Researcher: The target is a pyridoxamine 5'-phosphate oxidase N-terminal domain-containing protein from Mycobacterium sp. MS1601, possibly just one domain of it: MIPVDAVELLSGLNCGVLSTAGTGGRVQSSVVWVAHEAGIPVFSTIEGRLKTRNIRSNPNVSLLVHAVDNPYRYLEVRGRVDFSIDDDNALINSLAMRYLGQPVYTADATGAKRLKGVLHPEKVVWKAA

The starting binder is an antibody Fv: VH: DVQLQESGPSLVKPSQTLSLTCSVTGDSISSGYWSWIRKFPGNRLEYMGYVFYSFINFYNPSLKSRISITRDTSKNQYYLDLNSVTTEDTATYYCANSSGEYWGQGTLVTVSA VL: DIVLTQSPATLSVTPGNSVSLSCRASQSVLFDLHWYQQKSHESPRLLIKYALFLMSGIPSRFRGRGRGTRFRLSINSVETEDFGMYFCQQSLARNSTFGGGTKLEIK

Backbone model:
């Protein structure tokens, strides 16, 4: 379970680094906007991106979030991701409001399919620095 | 133990600048967000803005041309300046930390001719 | 701005009974909704953080629930010290906003 103090890192303007592995074990890291649902980390992606394809073949990931003003204050969550459709783009629009101040996210290409990635924690590293 | 304490005038004339100080003990204002909130007569709360370490501030757009929030990390204090006040700025002013766990006691500022 | 609408404006209750307070947001705030209590002449006291998390030192009779646009604060078996104002706050947007409050008063 992620402590409430650590949940604050998922509720601000901190970005996450999401690390995924492909079928050959090759690691890919990317920056994601983060949120939580009842303390469970979530992120947004699009069908067809490399991170999405990696997760579909190997759902084990690491998500690292550190405070923008203190890199020694960080949360790493290791676990398995599953996807659901981002109904009505609710997640990406809420993330756009938080990170950009925009009520609707408008930068996606026509036909982009937004997914909600839900990271089920198996190992939690919390540094409360 | 974190403590916040507002200080400043209790009476300000219209068109003047309202200036308040928040003194913080038990934590450093060089880390995290440090906020000003006010409560109007009639129990309406308004988030005014915050200062965040050296370069990222936020001001409520309704106050944008009138508000400034600054800090002095050597004194562990941060400040509110609200320009060109009117009687509609009469309120109790609070400073608070980012989590909302610690608030100052509040200071009533009356704007009156 | 994200508007938070609290209802009812006033809630009269006999101590020992349970109540539920409502907060509705004009757009989804995910779980970034917090509940405060404010008694006369006191500063706001944070009760519930991120819709669901009871703050340390807050009695377990307080419970938060909800997500997105609809949130509730429940108080089981109201005690006399619980009377006062209750506010919800969203922090999804940088321009954080508060609800108009619910006054909990003795019946």
């Amino acid at each position: 379970m992620i402590p409430v103090d650590a949940v604050e890192l998922l509720s601000g303007l901190n970005c996450g680094v999401l690390s995924t592995a492909g079928t050959g074990g090759r690691v890919q890291s990317s920056v994601v906007w983060v949120a939580h649902e009842a303390g469970i980390p979530v992120f947004s992606t699009i069908e067809g991106r490399l991170k999405t394809r990696n997760i579909r073949s190997n759902p084990n990931v690491s998500l690292l979030v550190h405070a923008v003003d203190n890199p020694y204050r960080y949360l790493e969550v290791r676990g398995r991701v599953d996807f659901s459709i981002d109904d009505d783009n609710a997640l990406i629009n809420s993330l756009a409001m938080r990170y950009l101040g925009q009520p609707v996210y408008t930068a996606d290409a026509t036909g982009a399919k937004r997914l909600k990635g839900v990271l089920h924690p198996e190992k939690v590293v919390w540094k409360a620095a | 133990d974190v403590q916040l304490q507002e200080s400043g005038p209790s009476l300000v004339k219209p068109s003047q600048t309202l200036s308040l100080t928040c003194s913080v003990t038990g934590d450093s204002i060089s880390s995290g967000y440090w906020s000003w909130i006010r409560k109007f007569p009639g129990n309406r709360l308004e988030y005014m803005g915050y200062v965040f370490y050296s370069f990222i501030n936020f001001y409520n757009p309704s106050l944008k041309s009138r508000i400034s929030i600054t800090r002095d990390t050597s004194k562990n204090q941060y400040y509110l300046d609200l320009n060109s006040v009117t009687t509609e700025d009469t309120a109790t002013y609070y400073c608070a930390n980012s989590s909302g766990e610690y608030w100052g006691q509040g200071t009533l500022v009356t704007v009156s001719a | 701005d994200i508007v938070l609408t609290q209802s009812p404006a006033t809630l009269s209750v006999t101590p020992g009974n349970s109540v539920s307070l409502s907060c509705r947001a004009s757009q989804s705030v995910l779980f970034d909704l917090h509940w405060y209590q404010q008694k006369s002449h006191e500063s706001p006291r944070l009760l519930i953080k991120y819709a669901l998390f009871l703050m340390s030192g807050i009695p377990s009779r307080f419970r938060g629930r909800g997500r997105g646009t609809r949130f509730r604060l429940s108080i089981n078996s109201v005690e006399t010290e619980d009377f006062g104002m209750y506010f919800c706050q969203q922090s999804l947007a940088r321009n954080s906003t508060f609800g108009g409050g619910t006054k909990l008063e003795i019946k």

Where do they meet?

Modeller: The site includes a helical stretch of the target bearing Val4, Val7, Glu8 and Ser11, a strand and loop at His36 to Gly39, and a helix bearing Leu91, Ser94, Met97 and Arg98. The light chain covers these, while the heavy chain meets the target's loop at Val68 and Asp69.

Every structure and outcome here reflects a prediction model's view, not a laboratory measurement. Numbering is sequential along each chain, with no antibody scheme. Binder residues are marked heavy-chain or light-chain, and all others belong to the target.

Researcher: What's the binding verdict on light-chain Asp32Glu/Arg94Asn?

Modeller: Indifferent: no real change is predicted, so the starting design remains the current lead. In CDR-L1, the longer glutamate keeps the aspartate's salt bridge with Arg98 and adds hydrogen bonds to Ser11 and His36. In CDR-L3, asparagine only grazes Leu13, where arginine lay against it and hydrogen-bonded to the backbone of Tyr99. A gain and a loss may be cancelling.

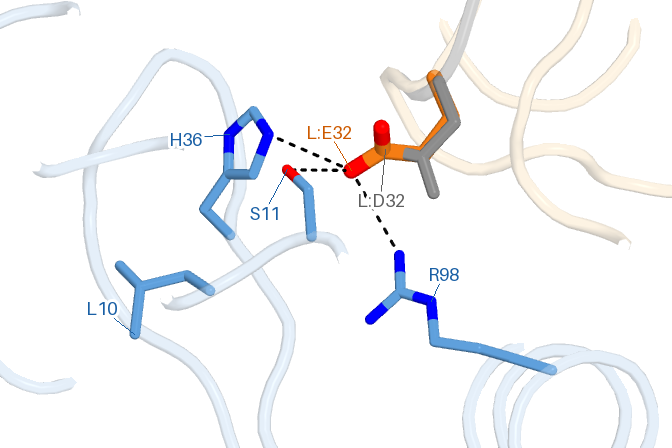
Light-chain Asp32Glu, with the old side chain in gray, the new one in orange, and target Leu10, Ser11, His36 and Arg98 in blue. Here and below, any dashes link polar atoms that lie close in one sampled model; some don't hold up in repeat predictions, and the text doesn't count them.

Researcher: What does heavy-chain Ser99Asp do to affinity?

Modeller: Nothing meaningful; predicted affinity holds steady, and the edit is not kept. The CDR-H3 serine scarcely reaches Glu8, and aspartate puts a like charge near it. Elsewhere, light-chain Arg67 loses its salt bridge with Glu37 but also escapes the nearby positive charge of Lys116. These shifts apparently add up to little.

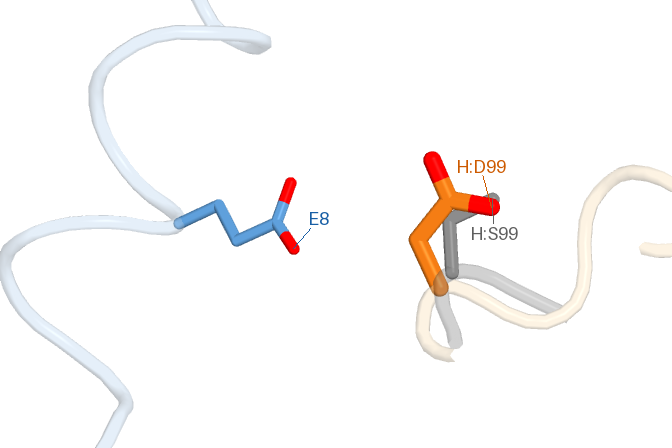
Heavy-chain Ser99Asp beside target Glu8.

Researcher: Does binding survive light-chain Asp32Glu on its own?

Modeller: Yes, and it is predicted to improve, making this variant the current lead. The extra methylene lets the carboxylate hydrogen-bond to Ser11 and His36 while still pairing with Arg98. That seems to outweigh light-chain Tyr50 losing contact with Glu8. It also suggests that light-chain Arg94Asn offset the benefit earlier.

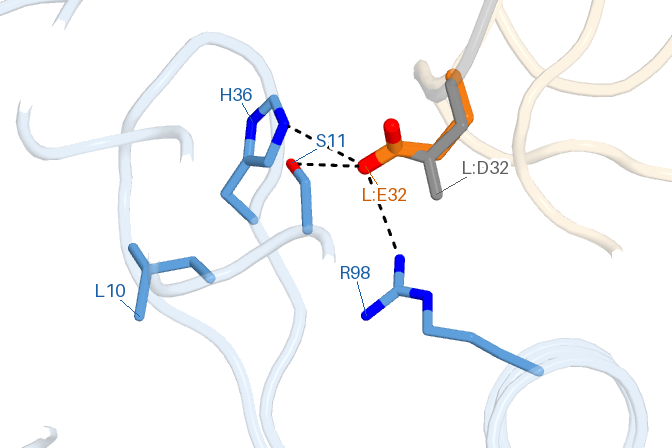
Light-chain Asp32Glu among target Leu10, Ser11, His36 and Arg98.

Researcher: What's the verdict on light-chain Ser91Pro?

Modeller: Unfavorable: weaker predicted binding, so the current lead stands. Neither residue has a lasting contact with the target, but the CDR-L3 neighbors change theirs. Light-chain Leu92 leaves Ser94 and Met97, and light-chain Ala93 trades Met97 for Leu13. Proline's constrained backbone probably reshapes the loop, and new packing between light-chain Arg94 and Tyr99 of the target does not compensate.

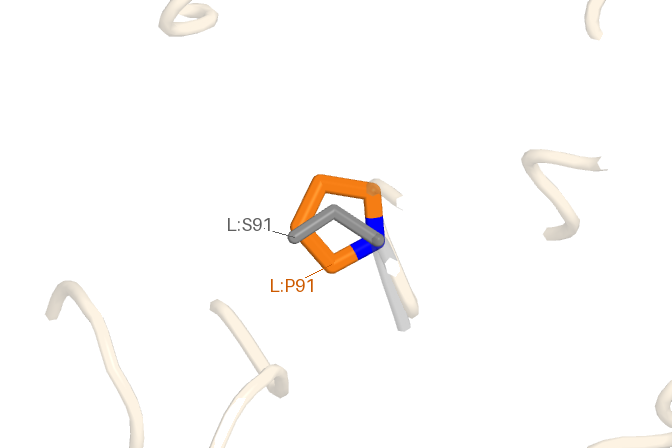
Light-chain Ser91Pro, with no target residue near enough to draw.

Researcher: How does heavy-chain Gly32His/Tyr33Phe affect affinity?

Modeller: It lowers modelled affinity sharply, and both edits are dropped. The glycine's backbone hydrogen bond to Asp69 goes, as does the tyrosine's faint touch on Leu13, and neither new CDR-H1 residue settles against the target. Heavy-chain Phe52 also loses Val68. Glycine may allow a loop shape that histidine cannot adopt, but the two edits' effects cannot be separated.

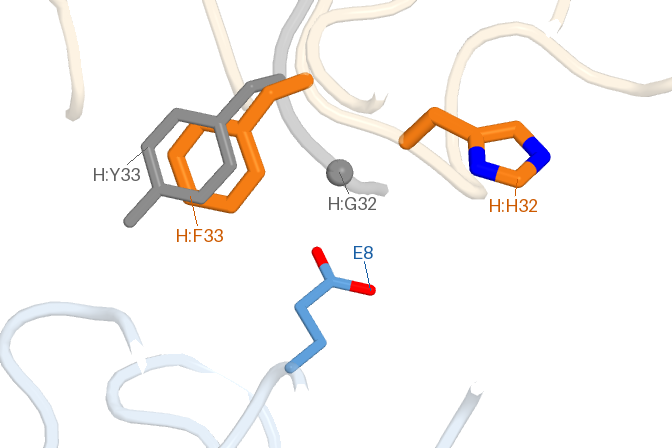
Heavy-chain Gly32His/Tyr33Phe with target Glu8, the old binder superimposed on the new pose.

Researcher: Does binding come through heavy-chain Tyr33Lys/Tyr53His intact?

Modeller: Yes, and the prediction improves, so both edits join the current lead. Lysine makes no stable contact where tyrosine brushed Leu13. In CDR-H2, histidine still rests against Asp69 but gives up the other tyrosine's packing with Val68 and its hydrogen bond to that residue's backbone. The contacts don't explain the gain, and neither edit can be credited alone.

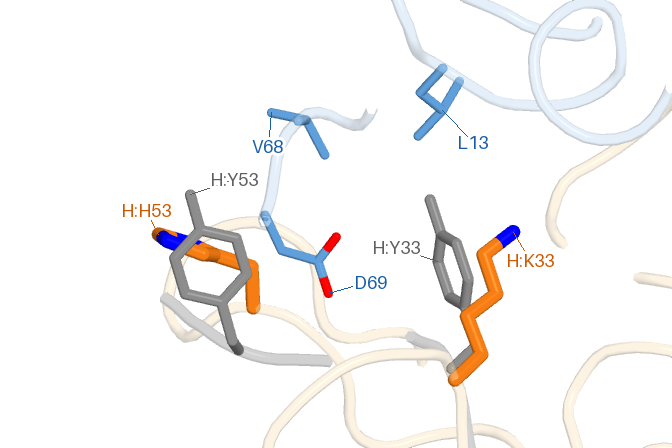
Heavy-chain Tyr33Lys/Tyr53His with target Leu13, Val68 and Asp69.

Researcher: What's the binding verdict on heavy-chain Ile56Val?

Modeller: Indifferent: computed binding is about the same, and isoleucine stays. Valine is one carbon smaller and no longer reaches Val68, which suggests that this CDR-H2 contact contributes little.

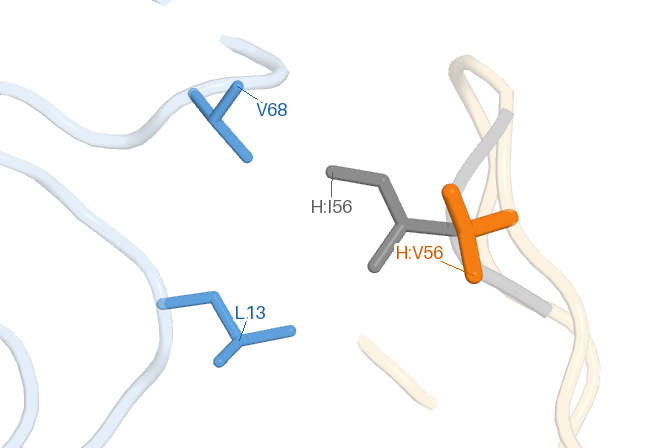
Heavy-chain Ile56Val with target Leu13 and Val68.

Researcher: What does light-chain Leu30Val do to affinity?

Modeller: It lowers predicted affinity greatly, so leucine stays. This CDR-L1 leucine lies against Leu91 and Ser94, whereas the shorter, beta-branched valine only skims His36, Glu37 and Ser94. Light-chain Ser28 also loses its backbone hydrogen bond to Ser94, and light-chain Glu32 its salt bridge with Arg98, although light-chain Tyr50 picks up Val4. Leucine probably seats the whole loop against the helix.

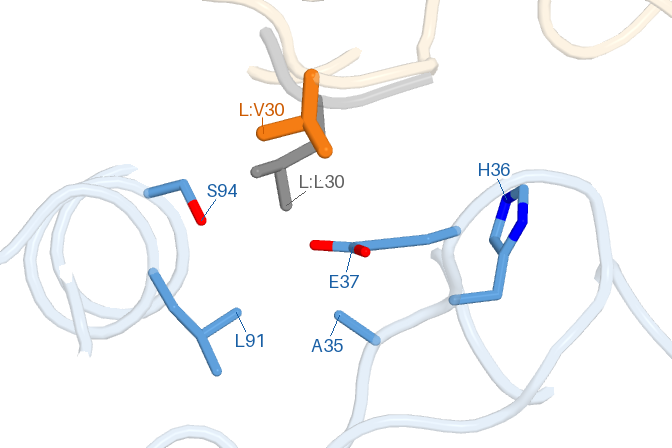
Light-chain Leu30Val among target His36, Glu37, Leu91 and Ser94.

Researcher: Does binding survive light-chain Tyr50Asn intact?

Modeller: No, it is predicted to weaken severely, and the edit is discarded. The CDR-L2 tyrosine spans Val7, Ser11 and His36, while asparagine retains only His36. At Glu8, a salt bridge from light-chain Lys49 appears and a hydrogen bond from heavy-chain Ser98 disappears. A small amide seems unable to replace a broad ring bridging helix and strand, even with a new charge pair nearby.

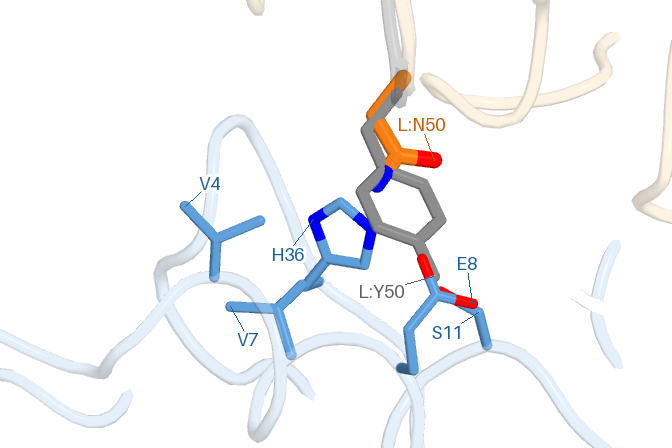
Light-chain Tyr50Asn with target Val4, Val7, Glu8, Ser11 and His36.

Researcher: And the verdict on heavy-chain Gly32Glu/light-chain Tyr50Thr?

Modeller: Unfavorable: far weaker predicted binding, leaving the current lead unchanged. The model cannot place this variant reliably, so its contacts are unknown. It replaces both the glycine whose backbone bonded to Asp69 and the ring covering Val7, Ser11 and His36. Both positions were changed in earlier variants that fared poorly, and either edit could be responsible.

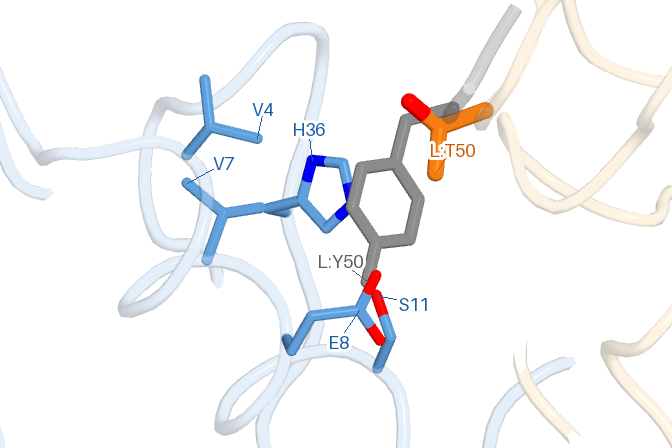
Light-chain Tyr50Thr with target Val4, Val7, Glu8, Ser11 and His36.

Researcher: What happens to affinity with light-chain Phe31Thr?

Modeller: Predicted affinity rises, and this variant becomes the current lead. Threonine keeps the phenylalanine's contacts with Glu37 and Ala38 and adds a hydrogen bond to the Ala38 backbone. A small hydroxyl side chain plausibly suits this accessible main chain better than a nonpolar ring. Meanwhile, light-chain Leu92 exchanges its packing against Arg98 for a hydrogen bond from its own backbone.

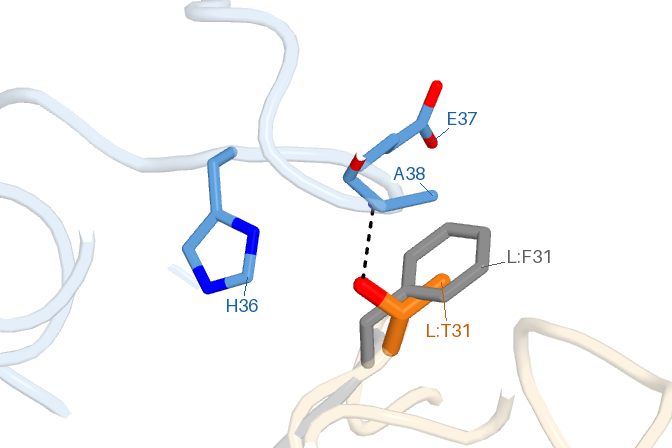
Light-chain Phe31Thr beside target His36, Glu37 and Ala38.

Researcher: Is binding intact after light-chain Leu92Glu?

Modeller: No, modelled binding is much weaker, so leucine is retained. Glutamate still touches Ser94 and forms a salt bridge with Arg98, and light-chain Thr31 gains a hydrogen bond to the His36 backbone. But the leucine's contact with Met97 and its backbone bond to Arg98 both vanish. A surface salt bridge competes with water, and here it probably cannot repay those losses.

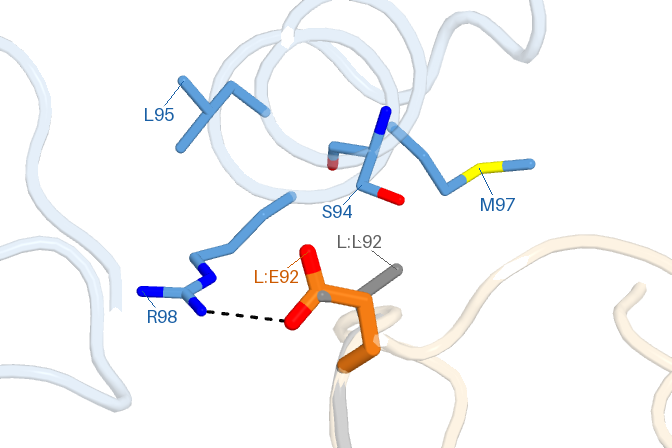
Light-chain Leu92Glu with target Ser94, Leu95, Met97 and Arg98.

Researcher: What's the verdict on light-chain Leu92His?

Modeller: Unfavorable: binding is expected to be far weaker, and the current lead stands. Histidine contacts Ser94 and Arg98 and hydrogen-bonds to both, reaching the backbone in the case of Ser94. However, light-chain Ile2 loses Met97, and light-chain Ser28 loses its bond to Ser94. Like glutamate, histidine forfeits the leucine's Met97 contact and backbone bond to Arg98, so these likely matter more than added polar side-chain contacts.

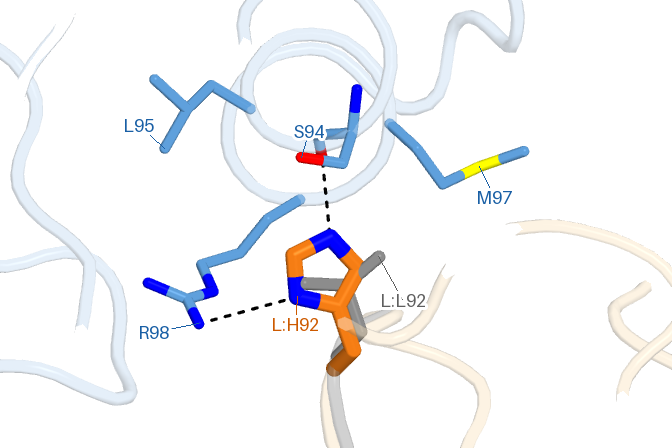
Light-chain Leu92His with target Ser94, Leu95, Met97 and Arg98.

Researcher: What does light-chain Leu30Arg do to affinity?

Modeller: It lowers computed affinity steeply and is not kept. Arginine preserves the contacts with Leu91 and Ser94 and adds a salt bridge with Glu37, but brings its charge close to Lys116. Heavy-chain Glu101 also ends up near the like-charged Asp5, and light-chain Ile2 loses Met97. As with valine here, light-chain Ser28 no longer bonds to Ser94, which suggests that the loop's fit depends on leucine's shape.

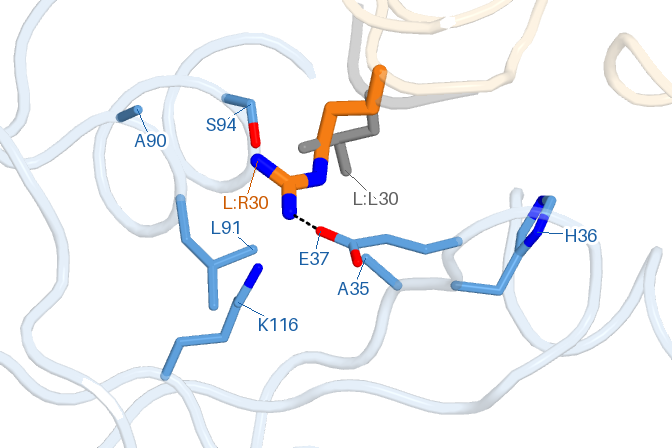
Light-chain Leu30Arg among target Glu37, Leu91, Ser94 and Lys116.

Researcher: Which design is best overall?

Modeller: The one carrying light-chain Phe31Thr/Asp32Glu and heavy-chain Tyr33Lys/Tyr53His. It is predicted to bind far better than the start, with a confidently modelled interface. Its sequence is: VH: DVQLQESGPSLVKPSQTLSLTCSVTGDSISSGKWSWIRKFPGNRLEYMGYVFHSFINFYNPSLKSRISITRDTSKNQYYLDLNSVTTEDTATYYCANSSGEYWGQGTLVTVSA VL: DIVLTQSPATLSVTPGNSVSLSCRASQSVLTELHWYQQKSHESPRLLIKYALFLMSGIPSRFRGRGRGTRFRLSINSVETEDFGMYFCQQSLARNSTFGGGTKLEIK

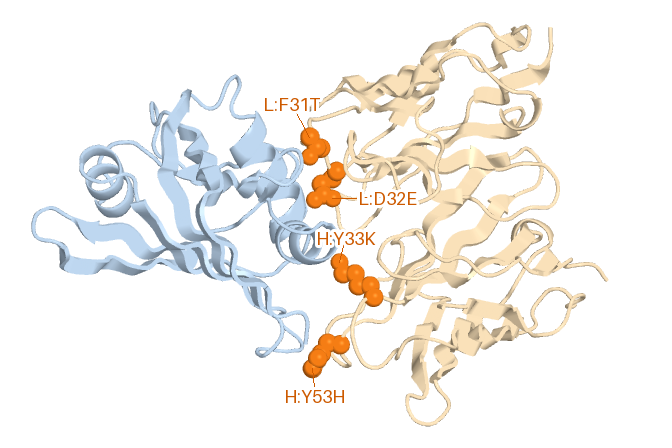
The final complex, with the target in pale blue, the binder in pale orange, and side chains that differ from the start as orange spheres.

Researcher: So what does this target want from a binder?

Modeller: The predictions favor an interface carried mostly by the light chain, with three nonpolar or aromatic anchors: light-chain Leu30 against Leu91 and Ser94, light-chain Leu92 against Ser94 and Met97, and light-chain Tyr50 across Val7 and His36. Around them, they favor polar side chains of suitable reach: light-chain Thr31 for the Ala38 backbone, and light-chain Glu32 for Ser11, His36 and Arg98. Light-chain Arg94, beside Leu13, also seems worth keeping.

At Val68 and Asp69, the favored design uses the rings of heavy-chain Phe52 and heavy-chain His53, the latter tested only together with heavy-chain Lys33. Heavy-chain position 56 accepts isoleucine or valine. Keeping heavy-chain Gly32 looks prudent, though it was never changed alone.

The predictions disfavor proline at light-chain position 91, smaller side chains at light-chain positions 30 and 50, and trading an anchor for a salt bridge or extra hydrogen bonds.